The starting design is a 91-residue minibinder with three helices and a C-terminal tail, set against the chromophore lyase CpcT/CpeT from Sphingomonadaceae. Every structure and binding outcome here comes from prediction rather than measurement.

Target: MSRDIWVLAALICSQLAIGCAPTADIVAITDGQNPQSSDNQAERLAAMMAGRFAEQGDKAIFDFRSRLSSMGEGQWLYYQRDHGKREAGDTRKAYRQRVLQLVNRPDGGVAQITWSLQEPEGYAVAPNNPALLASLSRDALVPTLEPGCEQIWVLEGVTWRGRVDPVKCTIFSKRRNQRIAIGSETRLTKSALQEAERGFDLDGKQLWGTAPGAFSTMQRVKVE

Starting design: MEELKQAILEFLKKSIAAFYEIYSALALLIAIARQFPDDPEAQELRKKALELSRFYSDLADEFFDAYDEIAGDDDYFDMDLYRRYYRNDDY

Predicted structure:
């Protein structure tokens, strides 16, 4: 490769900005039979969640969700939120990085269990380098979800509605050095994701998040 | 005194931005080193970069807290700083 040192340097820079270059997405993970359940709602939700979602505007939220193949049984996605579109090679800190586990409920809904990453630093480029996620496995996860903080999804017509109930979900906020309640409402369709996330003190006063009754709307983005 | 308050807020904002730029450079190094899992020098470098990246991220979080305390309710947070660097680890 000595005669291609300049090309190699460019590829290495692209690799650093992109991670793994192989075009093989996570497709190989689907070589099993589809989970057979007469009604595998978690798989349906995972398929709808996967993709890219963006607000309009110069300070917009960008969401990236990609199904994971290396987690074994179940429905798993990588989730990243960025403020501002992430350019290739940009390793800046993501606003949020999680792994989502979707679990079928007996009532026909889906529970979303959220995990943190042990080393999120290496994955911030994933929106521009999704092949990087092929190596992500369960031993890279850290449990972060308190009891009652699962997001519960229900399909209503063509819309998935996800909810975290602030009566049930309380966590310790390190930044605020106190316990707070977490509430959220999310609506997901083929074309858009609407979300309202809110934090409250234990007396019910809203501390942060979307104004009451308001939602942020992210449109599903076609392939870039 | 308002001029001093604004100077302190500007200093904190610039410091937070600098800490996240250092974090970004370290994250790049981590990403490179992960591509050489069988190279012990690369893995030692990754471990160091990880420790340093977390030091600067934690420091940025402390400066965010100081910024919020000094800015108070009238300037709860700088929207550009918030949208670029704020990380909500509450859930």
């Amino acid at each position: 490769m000595s005669r291609d040192i300049w090309v190699l340097a460019a590829l290495i820079c692209s690799q650093l900005a992109i991670g793994c270059a192989p075009t093989a997405d996570i497709v190989a993970i689907t070589d099993g039979q589809n989970p057979q359940s007469s009604d595998n709602q978690a798989e349906r939700l995972a398929a709808m969640m996967a993709g890219r979602f963006a607000e309009q505007g110069d300070k917009a939220i960008f969401d990236f969700r990609s199904r994971l193949s290396s987690m074994g049984e179940g429905q798993w996605l990588y989730y990243q939120r960025d403020h501002g579109k992430r350019e290739a090679g940009d390793t800046r800190k993501a606003y949020r990085q999680r792994v989502l586990q979707l679990v079928n409920r007996p009532d026909g809904g889906v529970a979303q269990i959220t995990w943190s990453l042990q080393e999120p630093e290496g994955y911030a480029v994933a929106p521009n380098n999704p092949a990087l996620l092929a190596s992500l496995s369960r031993d890279a996860l850290v449990p972060t979800l308190e009891p009652g903080c699962e997001q519960i999804w229900v399909l209503e017509g063509v819309t998935w509605r996800g909810r975290v109930d602030p009566v049930k979900c309380t966590i310790f906020s390190k930044r605020r050095n106190q316990r707070i309640a977490i509430g959220s409402e999310t609506r997901l369709t083929k074309s858009a994701l609407q979300e309202a996330e809110r934090g409250f003190d234990l007396d019910g006063k809203q501390l942060w998040g979307t104004a009451p009754g308001a939602f942020s709307t992210m449109q599903r983005v076609k392939v870039e | 005194m308002e001029e001093l308050k604004q100077a302190i807020l500007e200093f904190l904002k610039k410091s937070i931005a600098a800490f996240y730029e250092i974090y970004s450079a370290l994250a790049l190094l981590i990403a490179i080193a992960r591509q050489f899992p069988d190279d012990p020098e690369a893995q030692e470098l990754r471990k160091k970069a990880l420790e340093l990246s977390r030091f600067y991220s934690d420091l940025a979080d402390e400066f965010f807290d100081a910024y919020d305390e000094i800015a108070g309710d009238d300037d709860y947070f700088d929207m550009d700083l918030y949208r670029r660097y704020y990380r909500n680890d509450d859930y």

Helix 1 of the binder lies along target T91 to K93 and reaches Y123. Helix 2 forms salt bridges with target E119, E121 and R175. Helix 3 meets target K59 and H83, while the tail extends toward target Y95, R98 and S173.

What happens when S24Q lengthens a polar side chain in helix 1?

Result: Predicted binding is about the same, and the starting design stays. Serine hydrogen-bonds to target T91 and the R92 backbone. Glutamine instead rests against target V125 in a shifted pose, apparently trading one set of contacts for a comparable one.

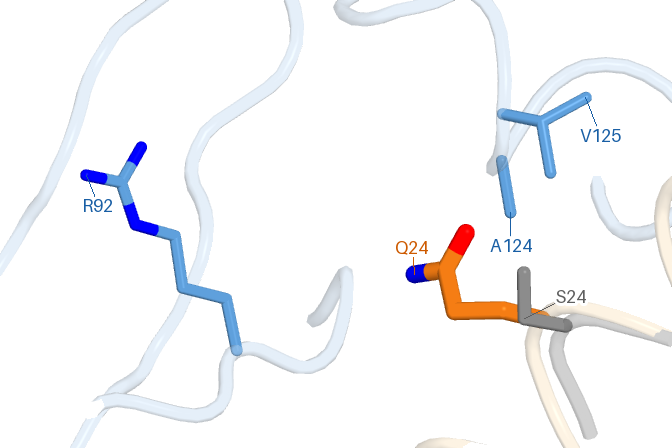
S24Q near target R92, A124 and V125, with the old side chain gray, the new one orange and target residues blue. In every panel, a dashed line is a polar contact in that particular model; only those that persist from model to model count as bonds in the text.

How does R83N, which removes a positive charge from helix 3, fare?

Result: Predicted affinity holds level, and the mutation is not kept. Arginine hydrogen-bonds to the backbone of target K59 and lies against H83, whereas asparagine only grazes target Y95. The binder shifts, and seems able to manage without those contacts.

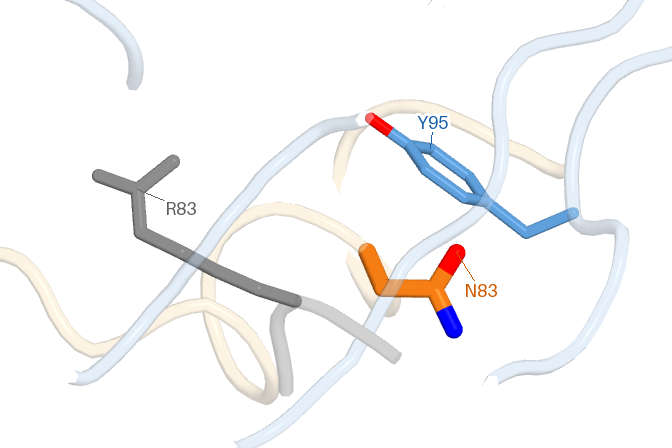
R83N beside target Y95, with the old binder laid onto the new pose.

What does A31I, a larger hydrophobic residue in helix 1, do?

Result: Predicted binding is stronger, and this candidate becomes the running best. Alanine has no steady contact, but isoleucine reaches target T91, G122 and V125, probably filling space that a methyl group leaves open. Hydrogen bonds also appear elsewhere, including one from binder S53 to target E121.

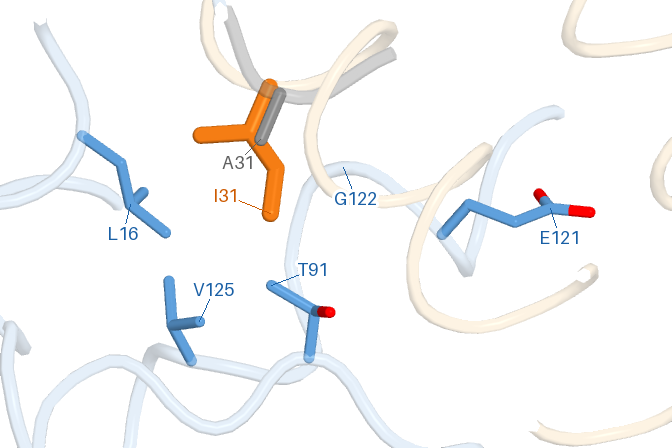
A31I among target L16, T91, E121, G122 and V125.

Does it matter if E41D shortens an acid in helix 2?

Result: There is no clear predicted gain or loss, so the running best stands. Glutamate sits near the similarly charged target D4, and aspartate has no steady partner. Relieving that repulsion appears to count for little.

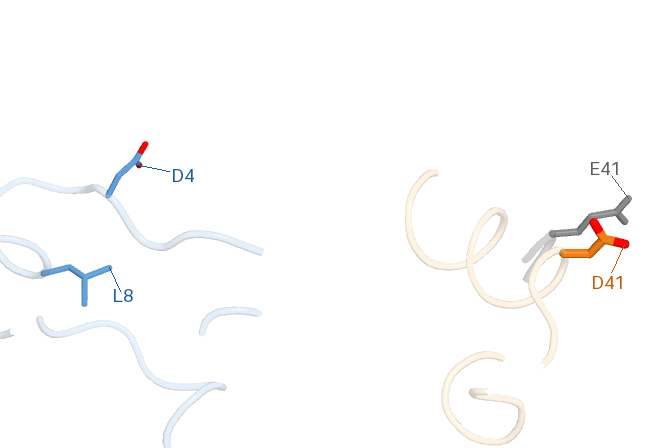
E41D with target D4 and L8.

And R46Y, which swaps a charge for an aromatic ring in helix 2?

Result: Modelled binding is essentially unchanged, and arginine stays. Its salt bridge with target E119 becomes a hydrogen bond from tyrosine to the same residue, suggesting that a neutral donor can serve this acid too.

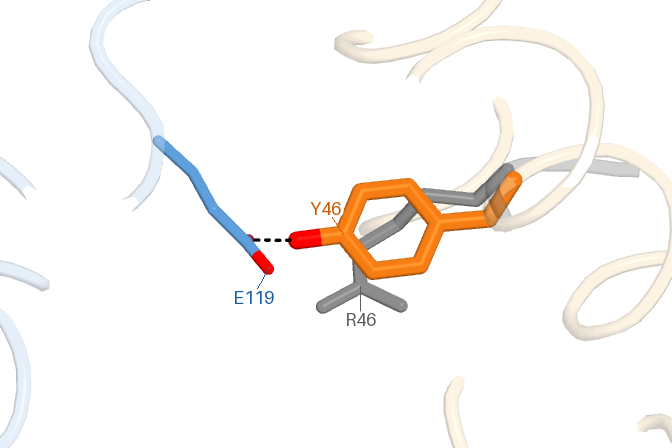
R46Y beside target E119.

What comes of E41Q+R84F+N88G, spread across helix 2, helix 3 and the tail?

Result: Predicted affinity rises, and all three mutations enter the running best. Q41 drops the like-charge pairing with target D4. At binder position 84, an arginine close to target R92 becomes a phenylalanine lying against target K59 and H83. Binder position 88 gives up packing with target Y95 for a backbone hydrogen bond to R175. Less repulsion, new packing and a more flexible tail could each contribute, but this candidate cannot separate them.

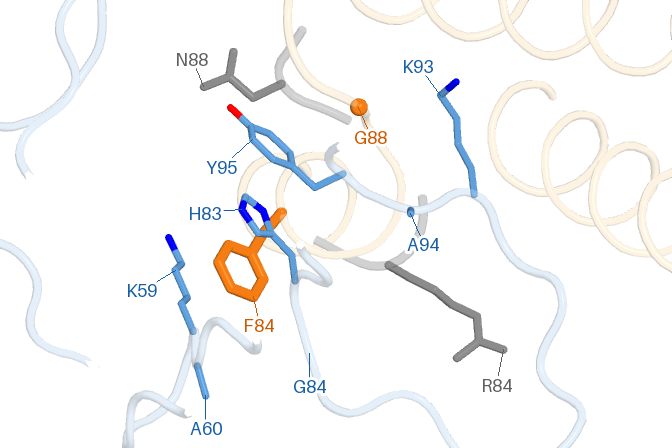
R84F+N88G with target K59, H83, K93 and Y95.

How does the design respond to R34I, a branched hydrophobic residue in helix 1?

Result: Predicted binding is weaker, so R34 stays. Arginine forms a salt bridge with target E119 and hydrogen-bonds to Y123, S135 and the G122 backbone. Isoleucine merely brushes target G122, and the pose moves. This site seems to need arginine's reach and polar tip.

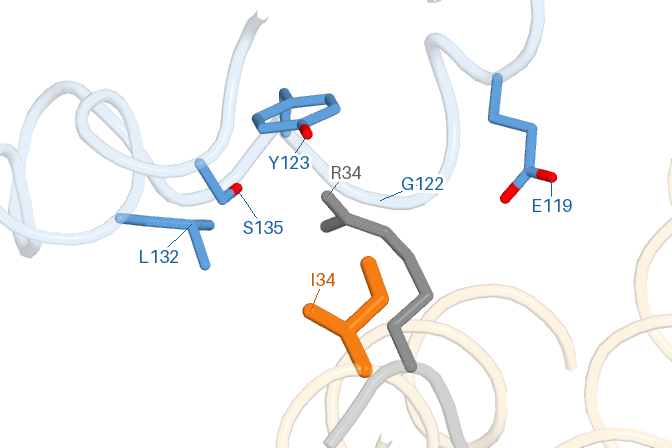
R34I with target E119, G122, Y123 and S135.

What if D61Q replaces an acid in helix 2 with an amide?

Result: The candidate is far less likely to bind, by the model, and is set aside. Aspartate has no steady target contact, yet with glutamine the binder cannot be placed with confidence. The contacts do not explain this.

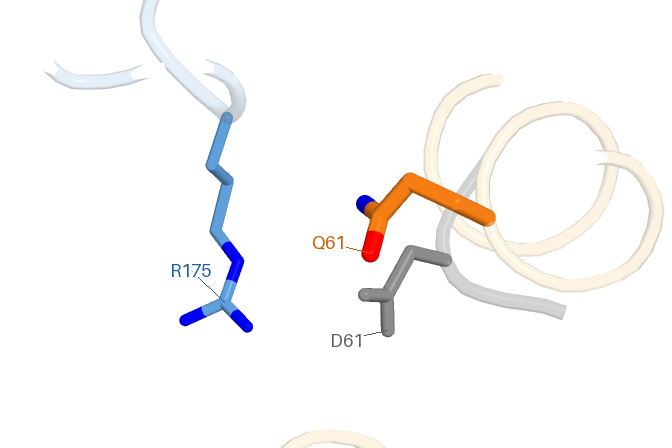
D61Q near target R175, with the variant laid onto the earlier pose.

What follows when A27V adds two methyl groups to helix 1?

Result: The predicted gain is large, and V27 joins the running best. Alanine hardly reaches target T91 and E121, while valine packs against both. Binder Y23 and I30 lose their contacts with target E121, so a snug fit at position 27 appears to be worth more than the packing it replaces.

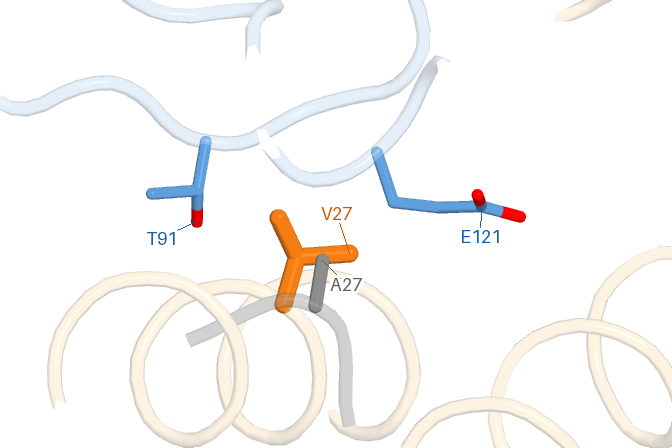
A27V with target T91 and E121.

Where does D58Y, from acid to aromatic in helix 2, leave the design?

Result: Predicted affinity is about where it was, and D58 remains. The salt bridge with target K174 disappears and tyrosine finds no lasting partner, which suggests that this charge pair contributes little.

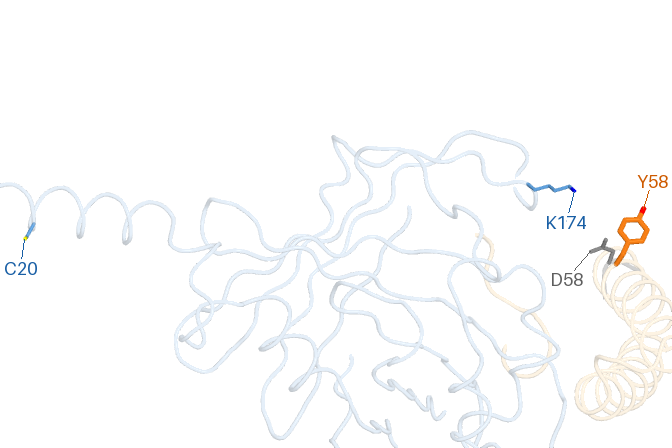
D58Y with target C20 and K174.

What happens when G88N restores the tail's original asparagine?

Result: Predicted affinity falls, and glycine is retained. Asparagine returns to target Y95, the backbone hydrogen bond to target R175 goes, and the pose shifts. This isolates one of the three earlier mutations and supports a role for G88, perhaps because glycine allows a backbone shape that other residues resist.

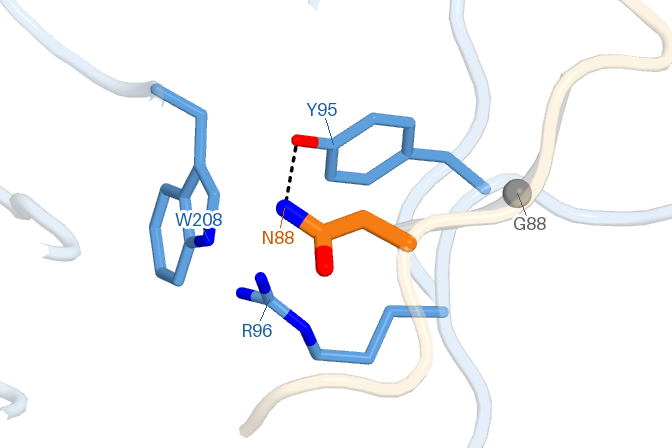
G88N with target Y95, R96 and W208.

Does L52Y, an aromatic residue in place of leucine in helix 2, change anything?

Result: The candidate is expected to bind about as well, and L52 stays. Neither side chain holds a steady contact with the target, consistent with a position outside the working interface.

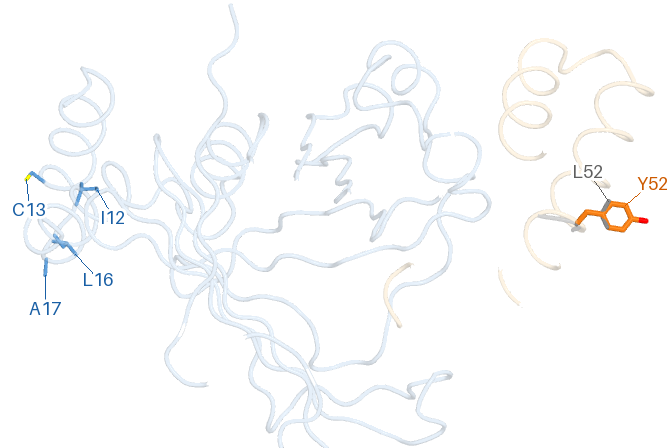
L52Y with target I12, C13, L16 and A17.

How does R46P, a different substitution at that earlier helix 2 site, turn out?

Result: Predicted binding is much weaker, and arginine is kept. Proline loses the salt bridge and packing with target E119. The binder shifts, and its I31 and R34 come away from target G122. Since tyrosine is tolerated here, lost charge alone is an unlikely cause. Proline cannot donate a hydrogen bond and may also distort the helix.

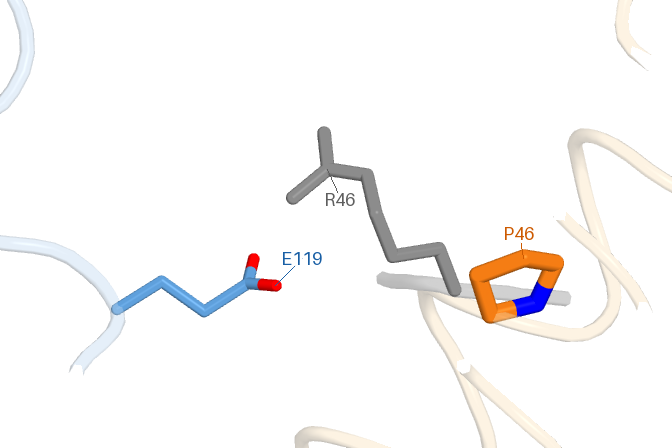
R46P beside target E119.

What about S24D, which puts a negative charge on helix 1?

Result: Computed binding holds steady, so serine stays. Aspartate keeps the backbone hydrogen bond to target T91 and leans on R92, but also approaches the acidic target D90. These effects may cancel, although the similar outcome with glutamine suggests a tolerant position.

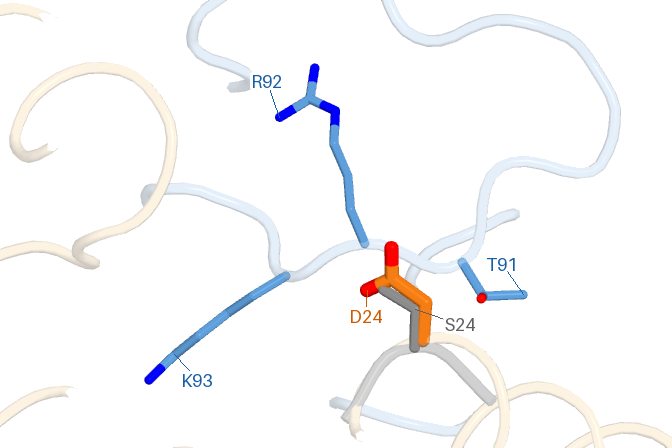
S24D with target T91, R92 and K93.

What does rewriting the tail with R87Y+G88V+Y91K do?

Result: This is a predicted loss, and none of the three is carried forward. Binder R87 and G88 both contact target R175. Binder Y91 hydrogen-bonds to target R96, R98 and E197 and nestles against I171, I182 and W208. None of the replacements holds a steady contact, and the pose changes. Losing the tyrosine is a plausible cause, but its share cannot be separated from the others.

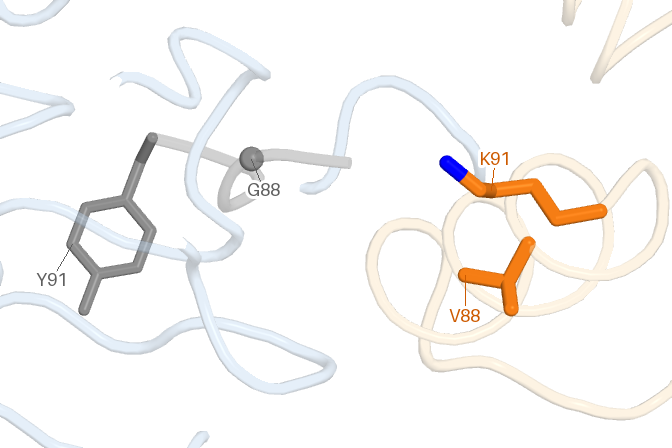
G88V+Y91K, with no target residue close enough to be drawn.

What is the effect of Y85F, which removes a hydroxyl from helix 3?

Result: The candidate is expected to be a weaker binder, and Y85 stays. Tyrosine lies against target R92 and hydrogen-bonds to it through both side chain and backbone. Phenylalanine moves to target H83 and Y95 in a shifted pose, while binder F84 loses its packing with target K59 and H83. The hydroxyl probably helps hold this helix in register.

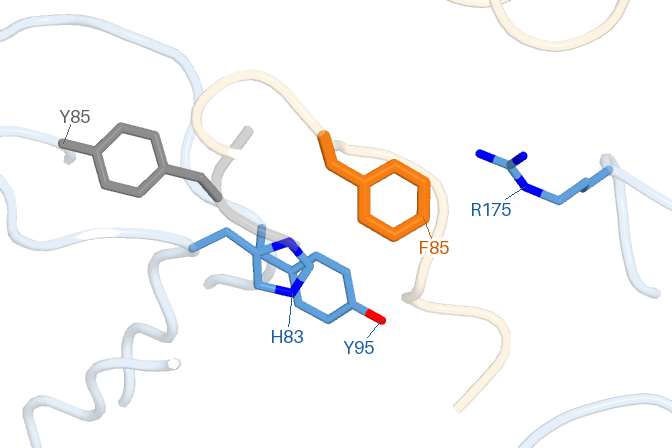
Y85F with target H83, Y95 and R175.

The best design overall carries A27V+A31I+E41Q+R84F+N88G. Its predicted binding is much stronger than that of the starting design, and its interface is modelled with confidence.

Final design: MEELKQAILEFLKKSIAAFYEIYSALVLLIIIARQFPDDPQAQELRKKALELSRFYSDLADEFFDAYDEIAGDDDYFDMDLYRFYYRGDDY

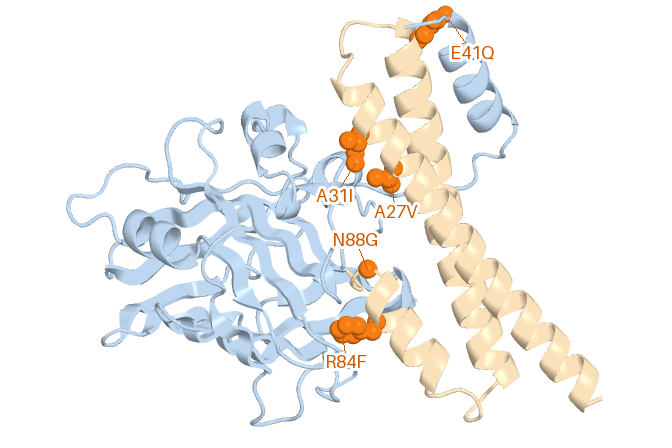
The whole final complex, with the target pale blue, the binder pale orange and side chains that differ from the start as orange spheres.

So what does this target want from a binder? The predictions favor branched hydrophobic residues at binder positions 27 and 31, fitted against target T91, E121, G122 and V125. Beside that patch, they favor long polar partners for target E119: arginine at binder position 34, and arginine or tyrosine at 46.

Toward the binder's C-terminus, they favor tyrosine at 85 for target R92 and glycine at 88 for target R175. Binder F84 and Y91 supply aromatic packing, although neither is tested alone. Binder positions 24, 41, 52, 58 and 83 tolerate the substitutions tried.

The changes to avoid, by the model, are isoleucine at 34, proline at 46, removal of the hydroxyl at 85, asparagine at 88 and wholesale replacement of the tail's contact residues. The predictions also favor keeping binder D61, even though it has no steady partner on the target.